Engineer: This site is mostly helical, with small hydrophobic side chains lying among charged and polar ones. How does a binder cover the greasy parts while satisfying their polar neighbours? The target is the ribosomal subunit interface protein from Bradyrhizobium.

Target sequence: MLIDVRTDGNVEAGEQLSQDVKASLHAVLHRYEDQVRRIDVQLSDAVSHKPSHDDKSCKIEVHRDGGEPIVAAHQDSFMEQAVRGAVHKLKRALDHAFGKEAVSDQLRDHR

Starting nanobody: QLQLVESGGGLVQPGGSLRLSCAASGFDFSKRSMAWVRQPHGKGLEYIATIIGTLDLTWYSDSVKGRFTISRDNAKNTLYLQMNSLKPEDTAMYYCARLPYEDNRLTIEYKGQGTQVTVSS

The predicted pose of the binder on its target:
């Protein structure tokens, strides 16, 4: 599972933020690791917006074999919350996409 | 150099609570992802709770979700696990672990010596 983290605008994304995002995705998505080829993450911060607005954004695109990419995005006042929200939305989207095949998914994981 | 020292284990009755501590030294604690793992006697390691670096995002296994809380105090270089509503199935050696920086995977890079938790009526 390859994870690419990109930043736009005024995001001061040092290596630490990139590593924290990758660690979060590994923590919640390890059960789908065999079915995911690449995850693209975009972190953004709108310039000149008021500090108390939801101007931090995290967008996650999951590329898999056989299907359209699964996309989740979240905006919040803090980058940590934007990341948390996007990851939680992604987990629900993956559970829904693969949860309809829960019995089949169990049989695949034993290979 | 690098040390992880767990404490706070003991014998407790079902439904009881314990708080585990892990004193960390020899690395930049606040920037590292940390975890609690446990090993029931004669069984493999089980991941229970993870706290992610500077984001302080927390993730739990289904077996402990809602009952255990991972936290840390970066000023004290200490990781905590608050364990509530303990069950006999929670009986295990509990380890504090540092996760790899470069890989950002749920693999154990280093762990301490452990602290025993025994839940028995």
């Amino acid at each position: 599972m390859l994870i690419d983290v990109r930043t736009d605008g005024n995001v001061e994304a040092g290596e630490q933020l990139s590593q924290d995002v990758k660690a979060s995705l590994h923590a919640v998505l390890h059960r789908y690791e065999d079915q995911v080829r690449r995850i693209d993450v975009q972190l953004s911060d709108a310039v000149s917006h008021k500090p108390s607005h939801d101007d931090k954004s995290c967008k996650i695109e999951v590329h898999r074999d056989g299907g359209e990419p699964i996309v989740a995005a979240h905006q919040d006042s803090f980058m940590e919350q934007a990341v948390r929200g996007a990851v939680h939305k992604l987990k629900r989207a993956l559970d829904h996409a693969f949860g309809k095949e829960a019995v089949s998914d169990q049989l695949r994981d034993h290979r | 150099q690098l040390q992880l020292v767990e404490s706070g284990g003991g014998l407790v009755q079902p439904g009881g609570s314990l708080r585990l501590s892990c004193a960390a030294s020899g690395f930049d604690f606040s920037k590292r992802s940390m975890a609690w793992v446990r090993q029931p006697h004669g069984k493999g390691l089980e991941y229970i709770a993870t706290i992610i670096g500077t984001l302080d995002l927390t993730w739990y296994s289904d077996s402990v979700k809602g009952r255990f809380t991972i936290s840390r105090d970066n000023a004290k270089n200490t990781l905590y696990l608050q364990m509530n509503s303990l069950k006999p199935e929670d009986t295990a050696m509990y380890y504090c672990a540092r996760l790899p920086y470069e890989d950002n995977r749920l693999t154990i890079e280093y762990k301490g010596q452990g602290t025993q938790v025994t839940v028995s009526s």

Analyst: We can take it edit by edit. All structures and binding effects here come from a structure prediction model, not from laboratory measurement. Numbering runs sequentially along each chain, without an antibody scheme.

Engineer: The starting design is the current lead, and the first variant is G53→L/N104→L. Binder G53 grazes target D20, while N104 rests against target H26. What happens?

Analyst: Predicted affinity falls, and no reliable pose emerges. Leucine may crowd the space at glycine 53, but this pair cannot separate the edits.

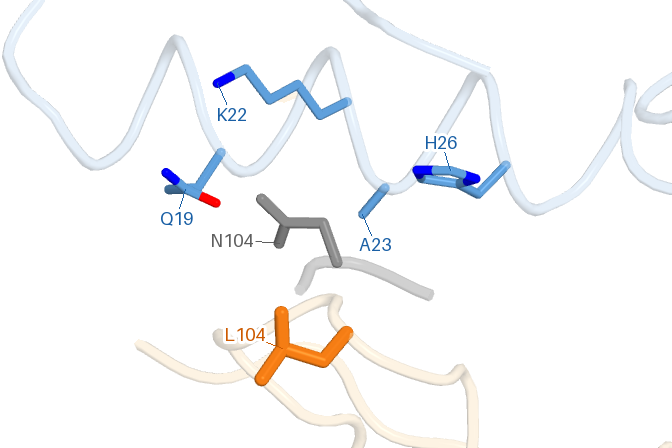
N104→L overlaid on the earlier pose near target Q19, K22, A23 and H26, with the old side chain gray, the new one orange and target residues blue. These views use one predicted model apiece and draw its polar contacts as dashes; the discussion ignores those that don't recur across predictions.

Engineer: What about D103→I/L106→Q? Binder D103 has no steady partner, and L106 touches target A27.

Analyst: Predicted affinity is essentially unchanged, so neither edit is kept. I103 meets target A23 and H26, with a backbone hydrogen bond to the latter, and Q106 also touches H26. Added contacts need not bring a net gain.

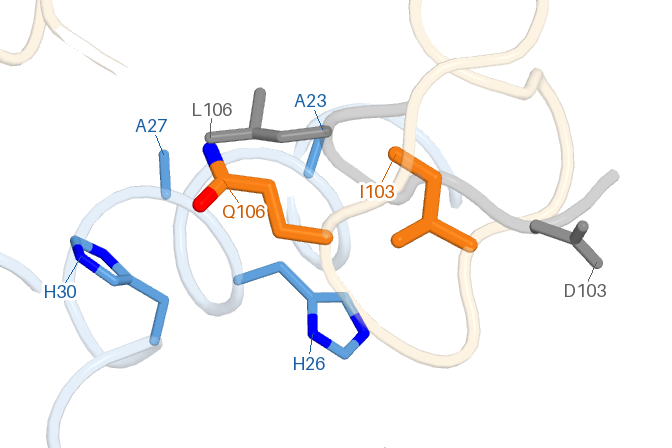
D103→I/L106→Q beside target A23, H26, A27 and H30.

Engineer: Binder T54 touches target Q16 and hydrogen-bonds to target D20 through both backbone and side chain. How does T54→R fare?

Analyst: It underperforms in silico, with no dependable placement. Arginine might seem a natural partner for aspartate, but a short hydroxyl-bearing side chain probably fits this geometry better.

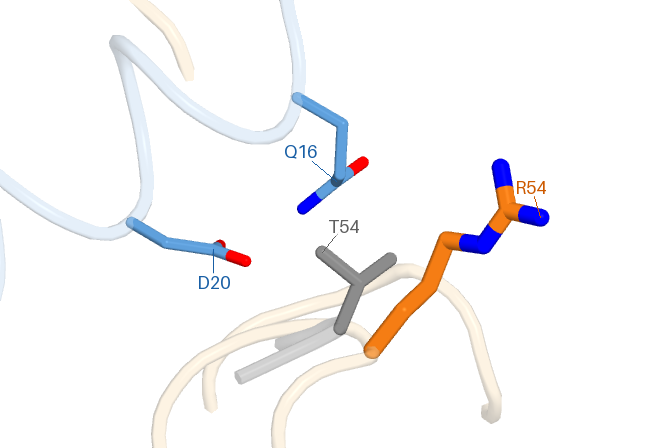
T54→R beside target Q16 and D20.

Engineer: Take L55→K/Y101→S. Binder L55 lies against target L17, D20 and E80, its backbone bonding to D20. Binder Y101 touches target Q19.

Analyst: Predicted affinity falls sharply, and the pose is uncertain. Burying a lysine charge and removing an aromatic ring could each be costly.

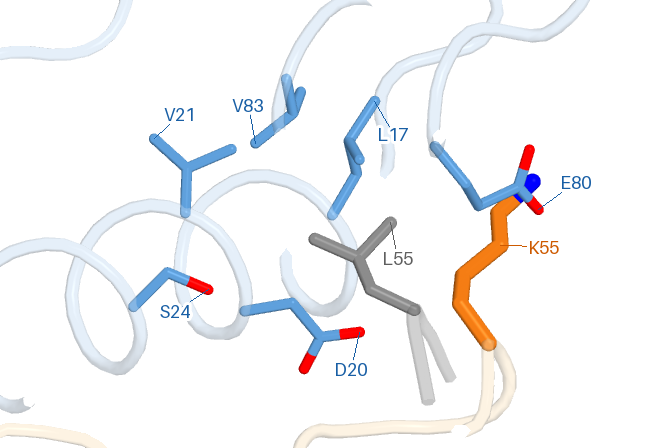
L55→K overlaid on the earlier pose, among target L17, D20, V21, E80 and V83.

Engineer: And T54→D, replacing the threonine that bonds to target D20?

Analyst: It underperforms badly in silico. There is no trustworthy pose, but the likely problem is a hydrogen-bond donor giving way to a negative charge beside another carboxylate.

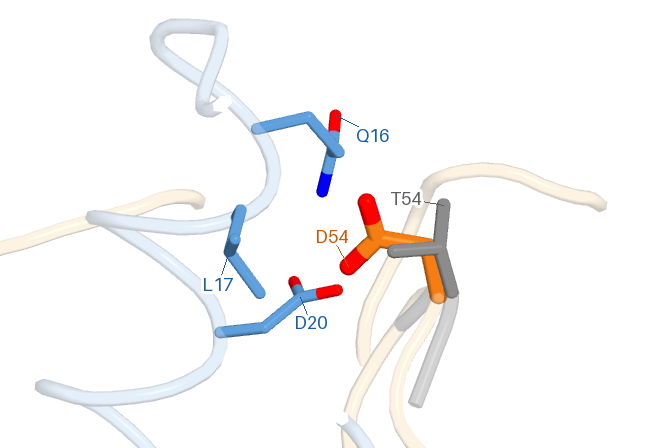
T54→D overlaid on the earlier pose, near target Q16, L17 and D20.

Engineer: Next is K31→N/I52→R. The backbone of binder K31 bonds to target Q16, and I52 sits against target D20 and A23.

Analyst: The fall in predicted affinity is large, and the binder has no settled position. Asparagine could retain a backbone bond, so I suspect the long, charged arginine, though it isn't isolated here.

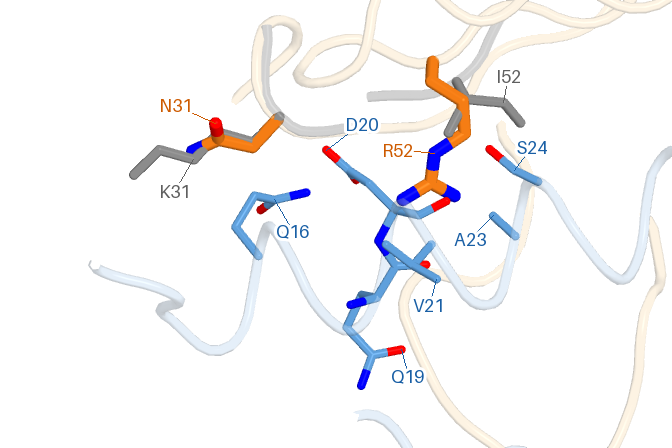
K31→N/I52→R overlaid on the earlier pose, near target Q16, D20, A23 and S24.

Engineer: What does I52→L alone do at that contact with target D20 and A23?

Analyst: Predicted affinity falls steeply, again without a reliable pose. Leucine matches isoleucine in size and hydrophobicity, which suggests that where the side chain branches matters.

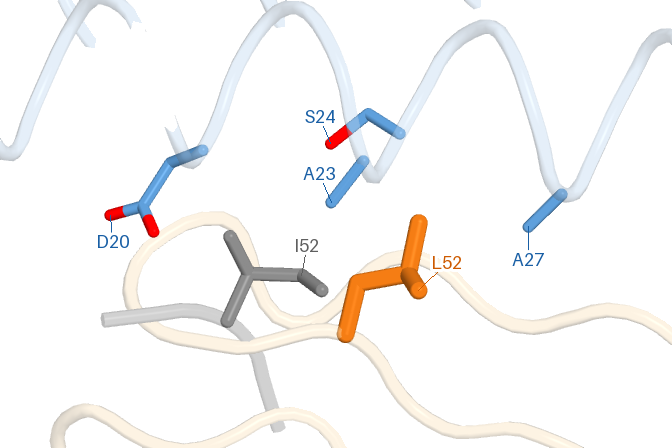
I52→L beside target D20, A23, S24 and A27.

Engineer: Then L57→Q/P100→I. Binder L57 leans on target R84, while P100 has no consistent target contact.

Analyst: This outperforms the starting design by a wide margin in silico and becomes the current lead. Q57 contacts target S24 and V87, while I100 still lacks a steady partner. The pose shifts: binder L55 gains target V83 and a backbone bond to R84, and binder T58 gains a backbone bond to target K91. Binder W59 leaves target V87, and binder Y101 leaves target Q19. The new seating may explain the gain, but either edit could cause it, since replacing proline can reshape a loop.

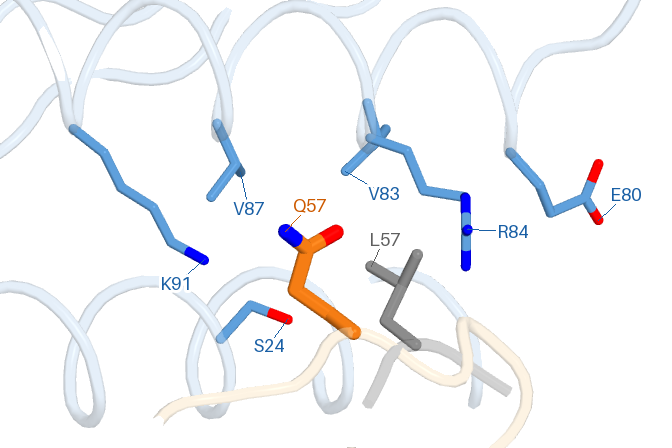
L57→Q among target S24, V83, R84, V87 and K91.

Engineer: In this pose, binder L106 touches target A23 and H26, with a backbone bond to H26. What follows from L106→F?

Analyst: A large fall in predicted affinity, with the pose unresolved. The rigid ring may be too bulky here, whereas the earlier, flexible glutamine is tolerated, albeit in another background.

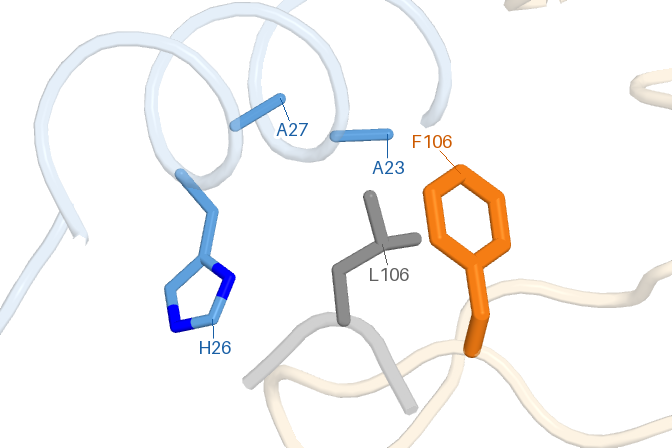
L106→F beside target A23, H26 and A27.

Engineer: Consider T54→D/Y101→F. Binder T54 still bonds to target D20, and Y101 now lies across target K22, A23 and H26.

Analyst: It underperforms heavily in silico and yields no convincing pose. The earlier result for T54→D suggests that edit could suffice, so the value of the tyrosine hydroxyl remains unknown.

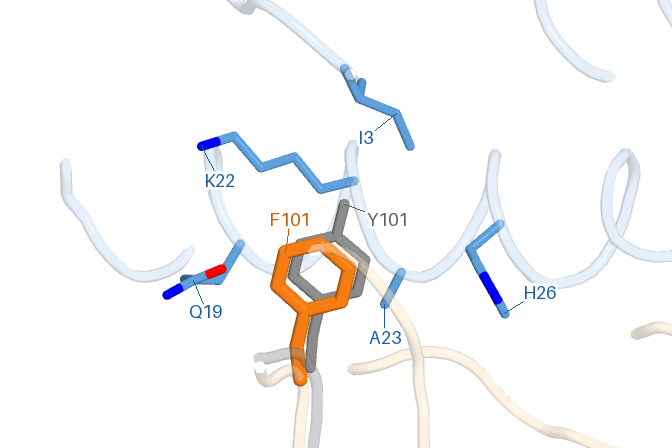
Y101→F overlaid on the earlier pose, near target I3, K22, A23 and H26.

Engineer: How about T54→I/N104→G? That replaces the same partner of target D20, plus an asparagine that only brushes target M1 and H26.

Analyst: Predicted affinity falls a long way. I54 touches target Q16 and keeps the backbone bond to D20, but loses the side-chain bond. G104 skims target H26, and as the pose shifts, binder L106 stops packing there. Despite the second edit, this fits the other replacements of T54 in pointing to its hydroxyl.

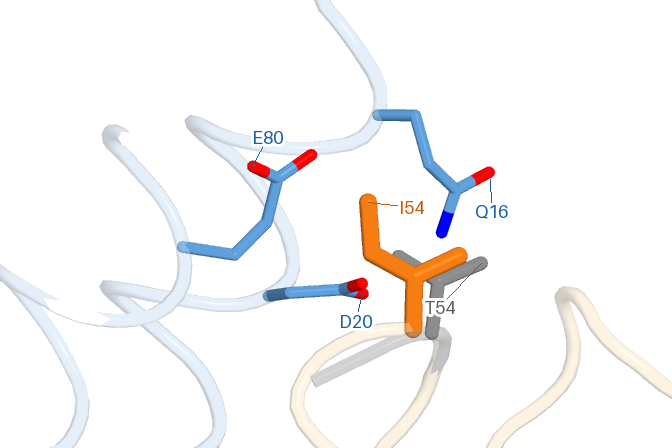
T54→I beside target Q16, D20 and E80.

Engineer: Binder Q57 contacts target S24 and V87. What does Q57→I do?

Analyst: Predicted affinity rises, making this the current lead. I57 keeps those contacts and adds target R84. A compact hydrophobic group plausibly suits the valine and the arginine's hydrocarbon stem. The original leucine is hydrophobic too, so branching or the accompanying I100 may also matter.

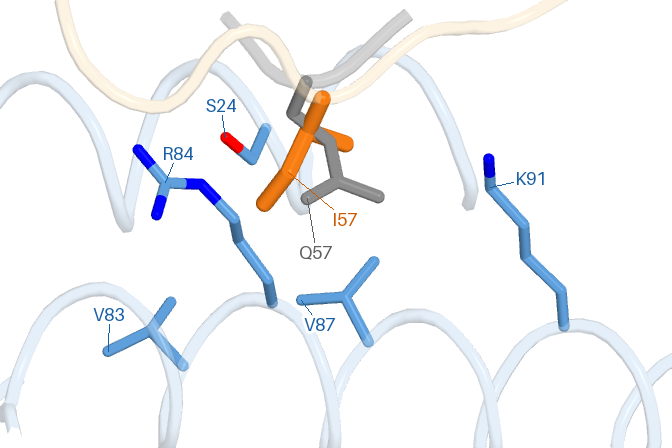
Q57→I among target S24, V83, R84, V87 and K91.

Engineer: And N104→H, where the binder's asparagine lightly touches target M1 and H26?

Analyst: It comes out level in silico and isn't kept. H104 makes only glancing contact with target M1, L2 and H26, probably too little to matter.

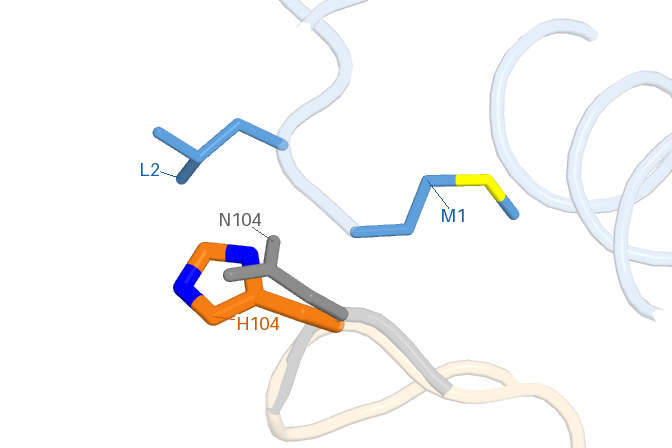
N104→H near target M1 and L2.

Engineer: Now Y101→D/R105→N. Binder Y101 covers target K22, A23 and H26, and R105 forms a salt bridge with target E33.

Analyst: This greatly underperforms the current lead in silico. D101 merely grazes target Q19, and N105 has no steady partner. The pose moves, costing binder I57 its contact with target R84, T58 its bond to target K91, and L106 its packing against target H26. Losing the ring, the charge pair or both could be responsible.

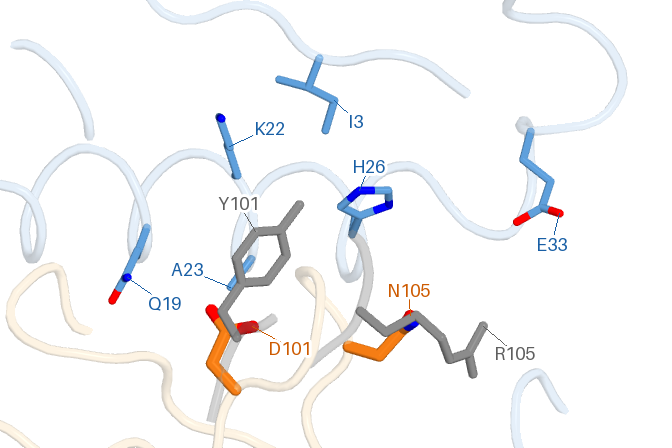
Y101→D/R105→N near target Q19, K22, A23, H26 and E33.

Engineer: What about N104→L alone, at that light contact with target M1 and H26?

Analyst: Predicted affinity holds steady, and the current lead stays. Leucine brushes the same residues. That casts suspicion on G53→L in the first variant, although the background and pose differ.

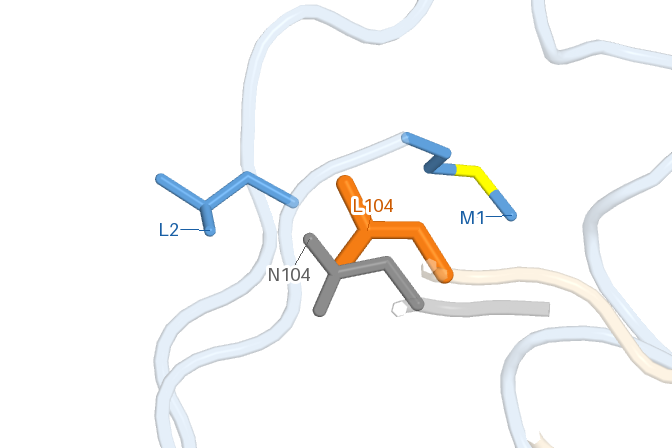
N104→L near target M1 and L2.

Engineer: Take I52→V/L55→R. Binder I52 touches target D20, A23 and S24. L55 nestles among target L17, D20, V21, E80 and V83, with a backbone bond to R84.

Analyst: Predicted affinity falls markedly, leaving no credible pose. Valine may underfill its space, and arginine brings charge into a partly hydrophobic patch. Both variants with a positive residue at binder position 55 fare poorly, but each carries another edit.

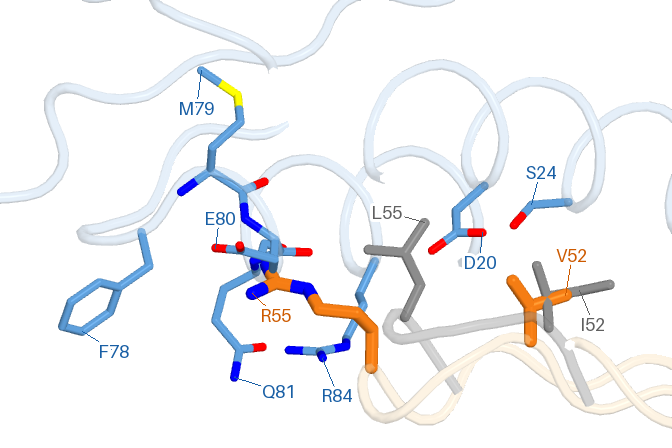
I52→V/L55→R overlaid on the earlier pose, near target D20, S24, E80 and R84.

Engineer: Does N104→M change anything, given the asparagine's faint contact with target M1 and H26?

Analyst: The result is about the same in silico, so N104 remains. Methionine reaches target L2 and packs there, but contact with the end of the chain apparently adds little.

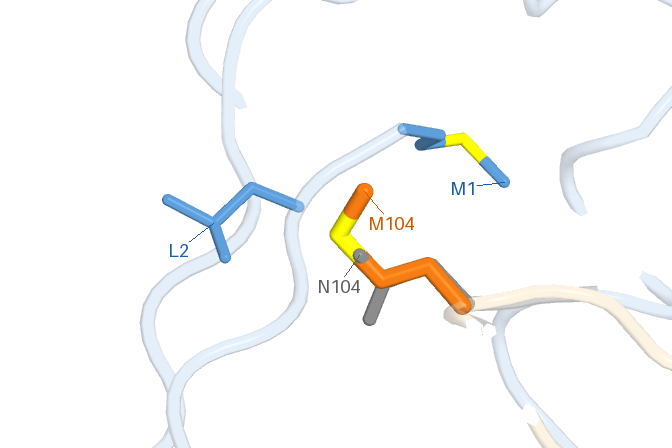
N104→M near target M1 and L2.

Engineer: Binder T58 bonds to target K91 through its backbone. How does T58→G fare?

Analyst: It underperforms in silico. G58 keeps that bond, but binder R105 loses its salt bridge to target E33. Binder E46 gains contact with target Q106, while binder Y47 makes a backbone bond to that residue and touches target L107. The local contacts don't explain the loss, though glycine may loosen the strand.

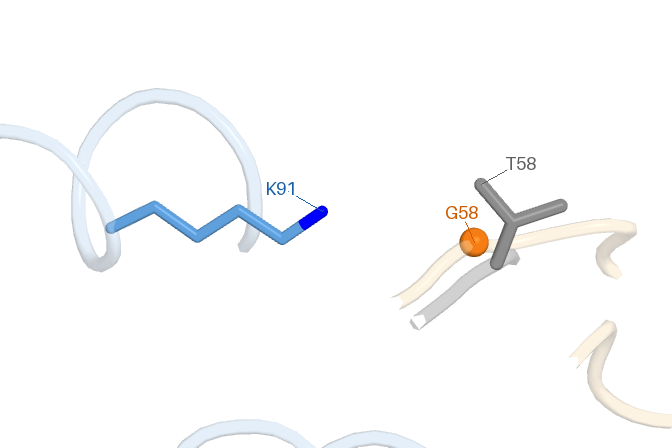
T58→G beside target K91.

Engineer: Which design comes out best overall?

Analyst: The one carrying L57→I/P100→I, reached by way of Q57. It far outperforms the start in silico, and its interface is confidently predicted.

Final sequence: QLQLVESGGGLVQPGGSLRLSCAASGFDFSKRSMAWVRQPHGKGLEYIATIIGTLDITWYSDSVKGRFTISRDNAKNTLYLQMNSLKPEDTAMYYCARLIYEDNRLTIEYKGQGTQVTVSS

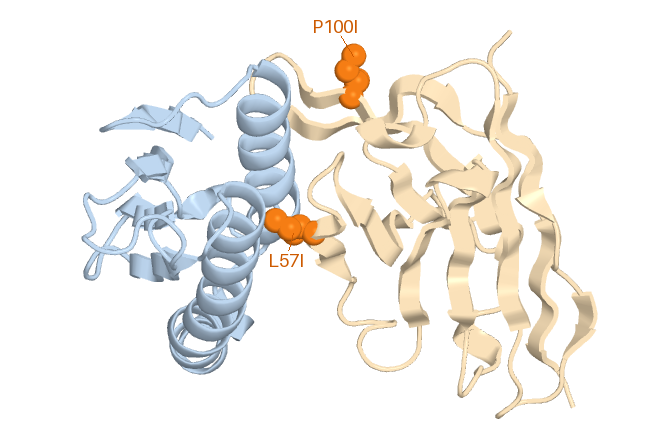
The final complex, with the target pale blue, the binder pale orange and the side chains from L57→I/P100→I as orange spheres.

Engineer: So what does this target want from a binder?

Analyst: The predictions favor a closely fitted hydrophobic cluster around a polar anchor. Binder T54 supplies a small hydroxyl-bearing side chain for target D20. Beside it, they favor isoleucine at binder 52 against target A23 and S24, leucine at 55 among target L17, V21 and V83, and isoleucine at 57 against target S24, R84 and V87. Binder I100 accompanies this arrangement, although its own contribution is unresolved.

Around that centre, binder W59 covers target A27 and H30, while binder Y101 and L106 meet at target H26. The backbones of binder K31 and T58 bond to target Q16 and K91. Binder D62, K65 and R105 pair with target R31, D95 and E33 respectively, though no variant isolates those salt bridges.

The predictions argue against replacing binder T54, reshaping I52, or placing phenylalanine at 106 or glycine at 58. Paired edits also caution against bulk at 53, positive charge at 55, and removing Y101 and R105 together. Binder position 104 accepts several side chains, with no predicted benefit from any of them.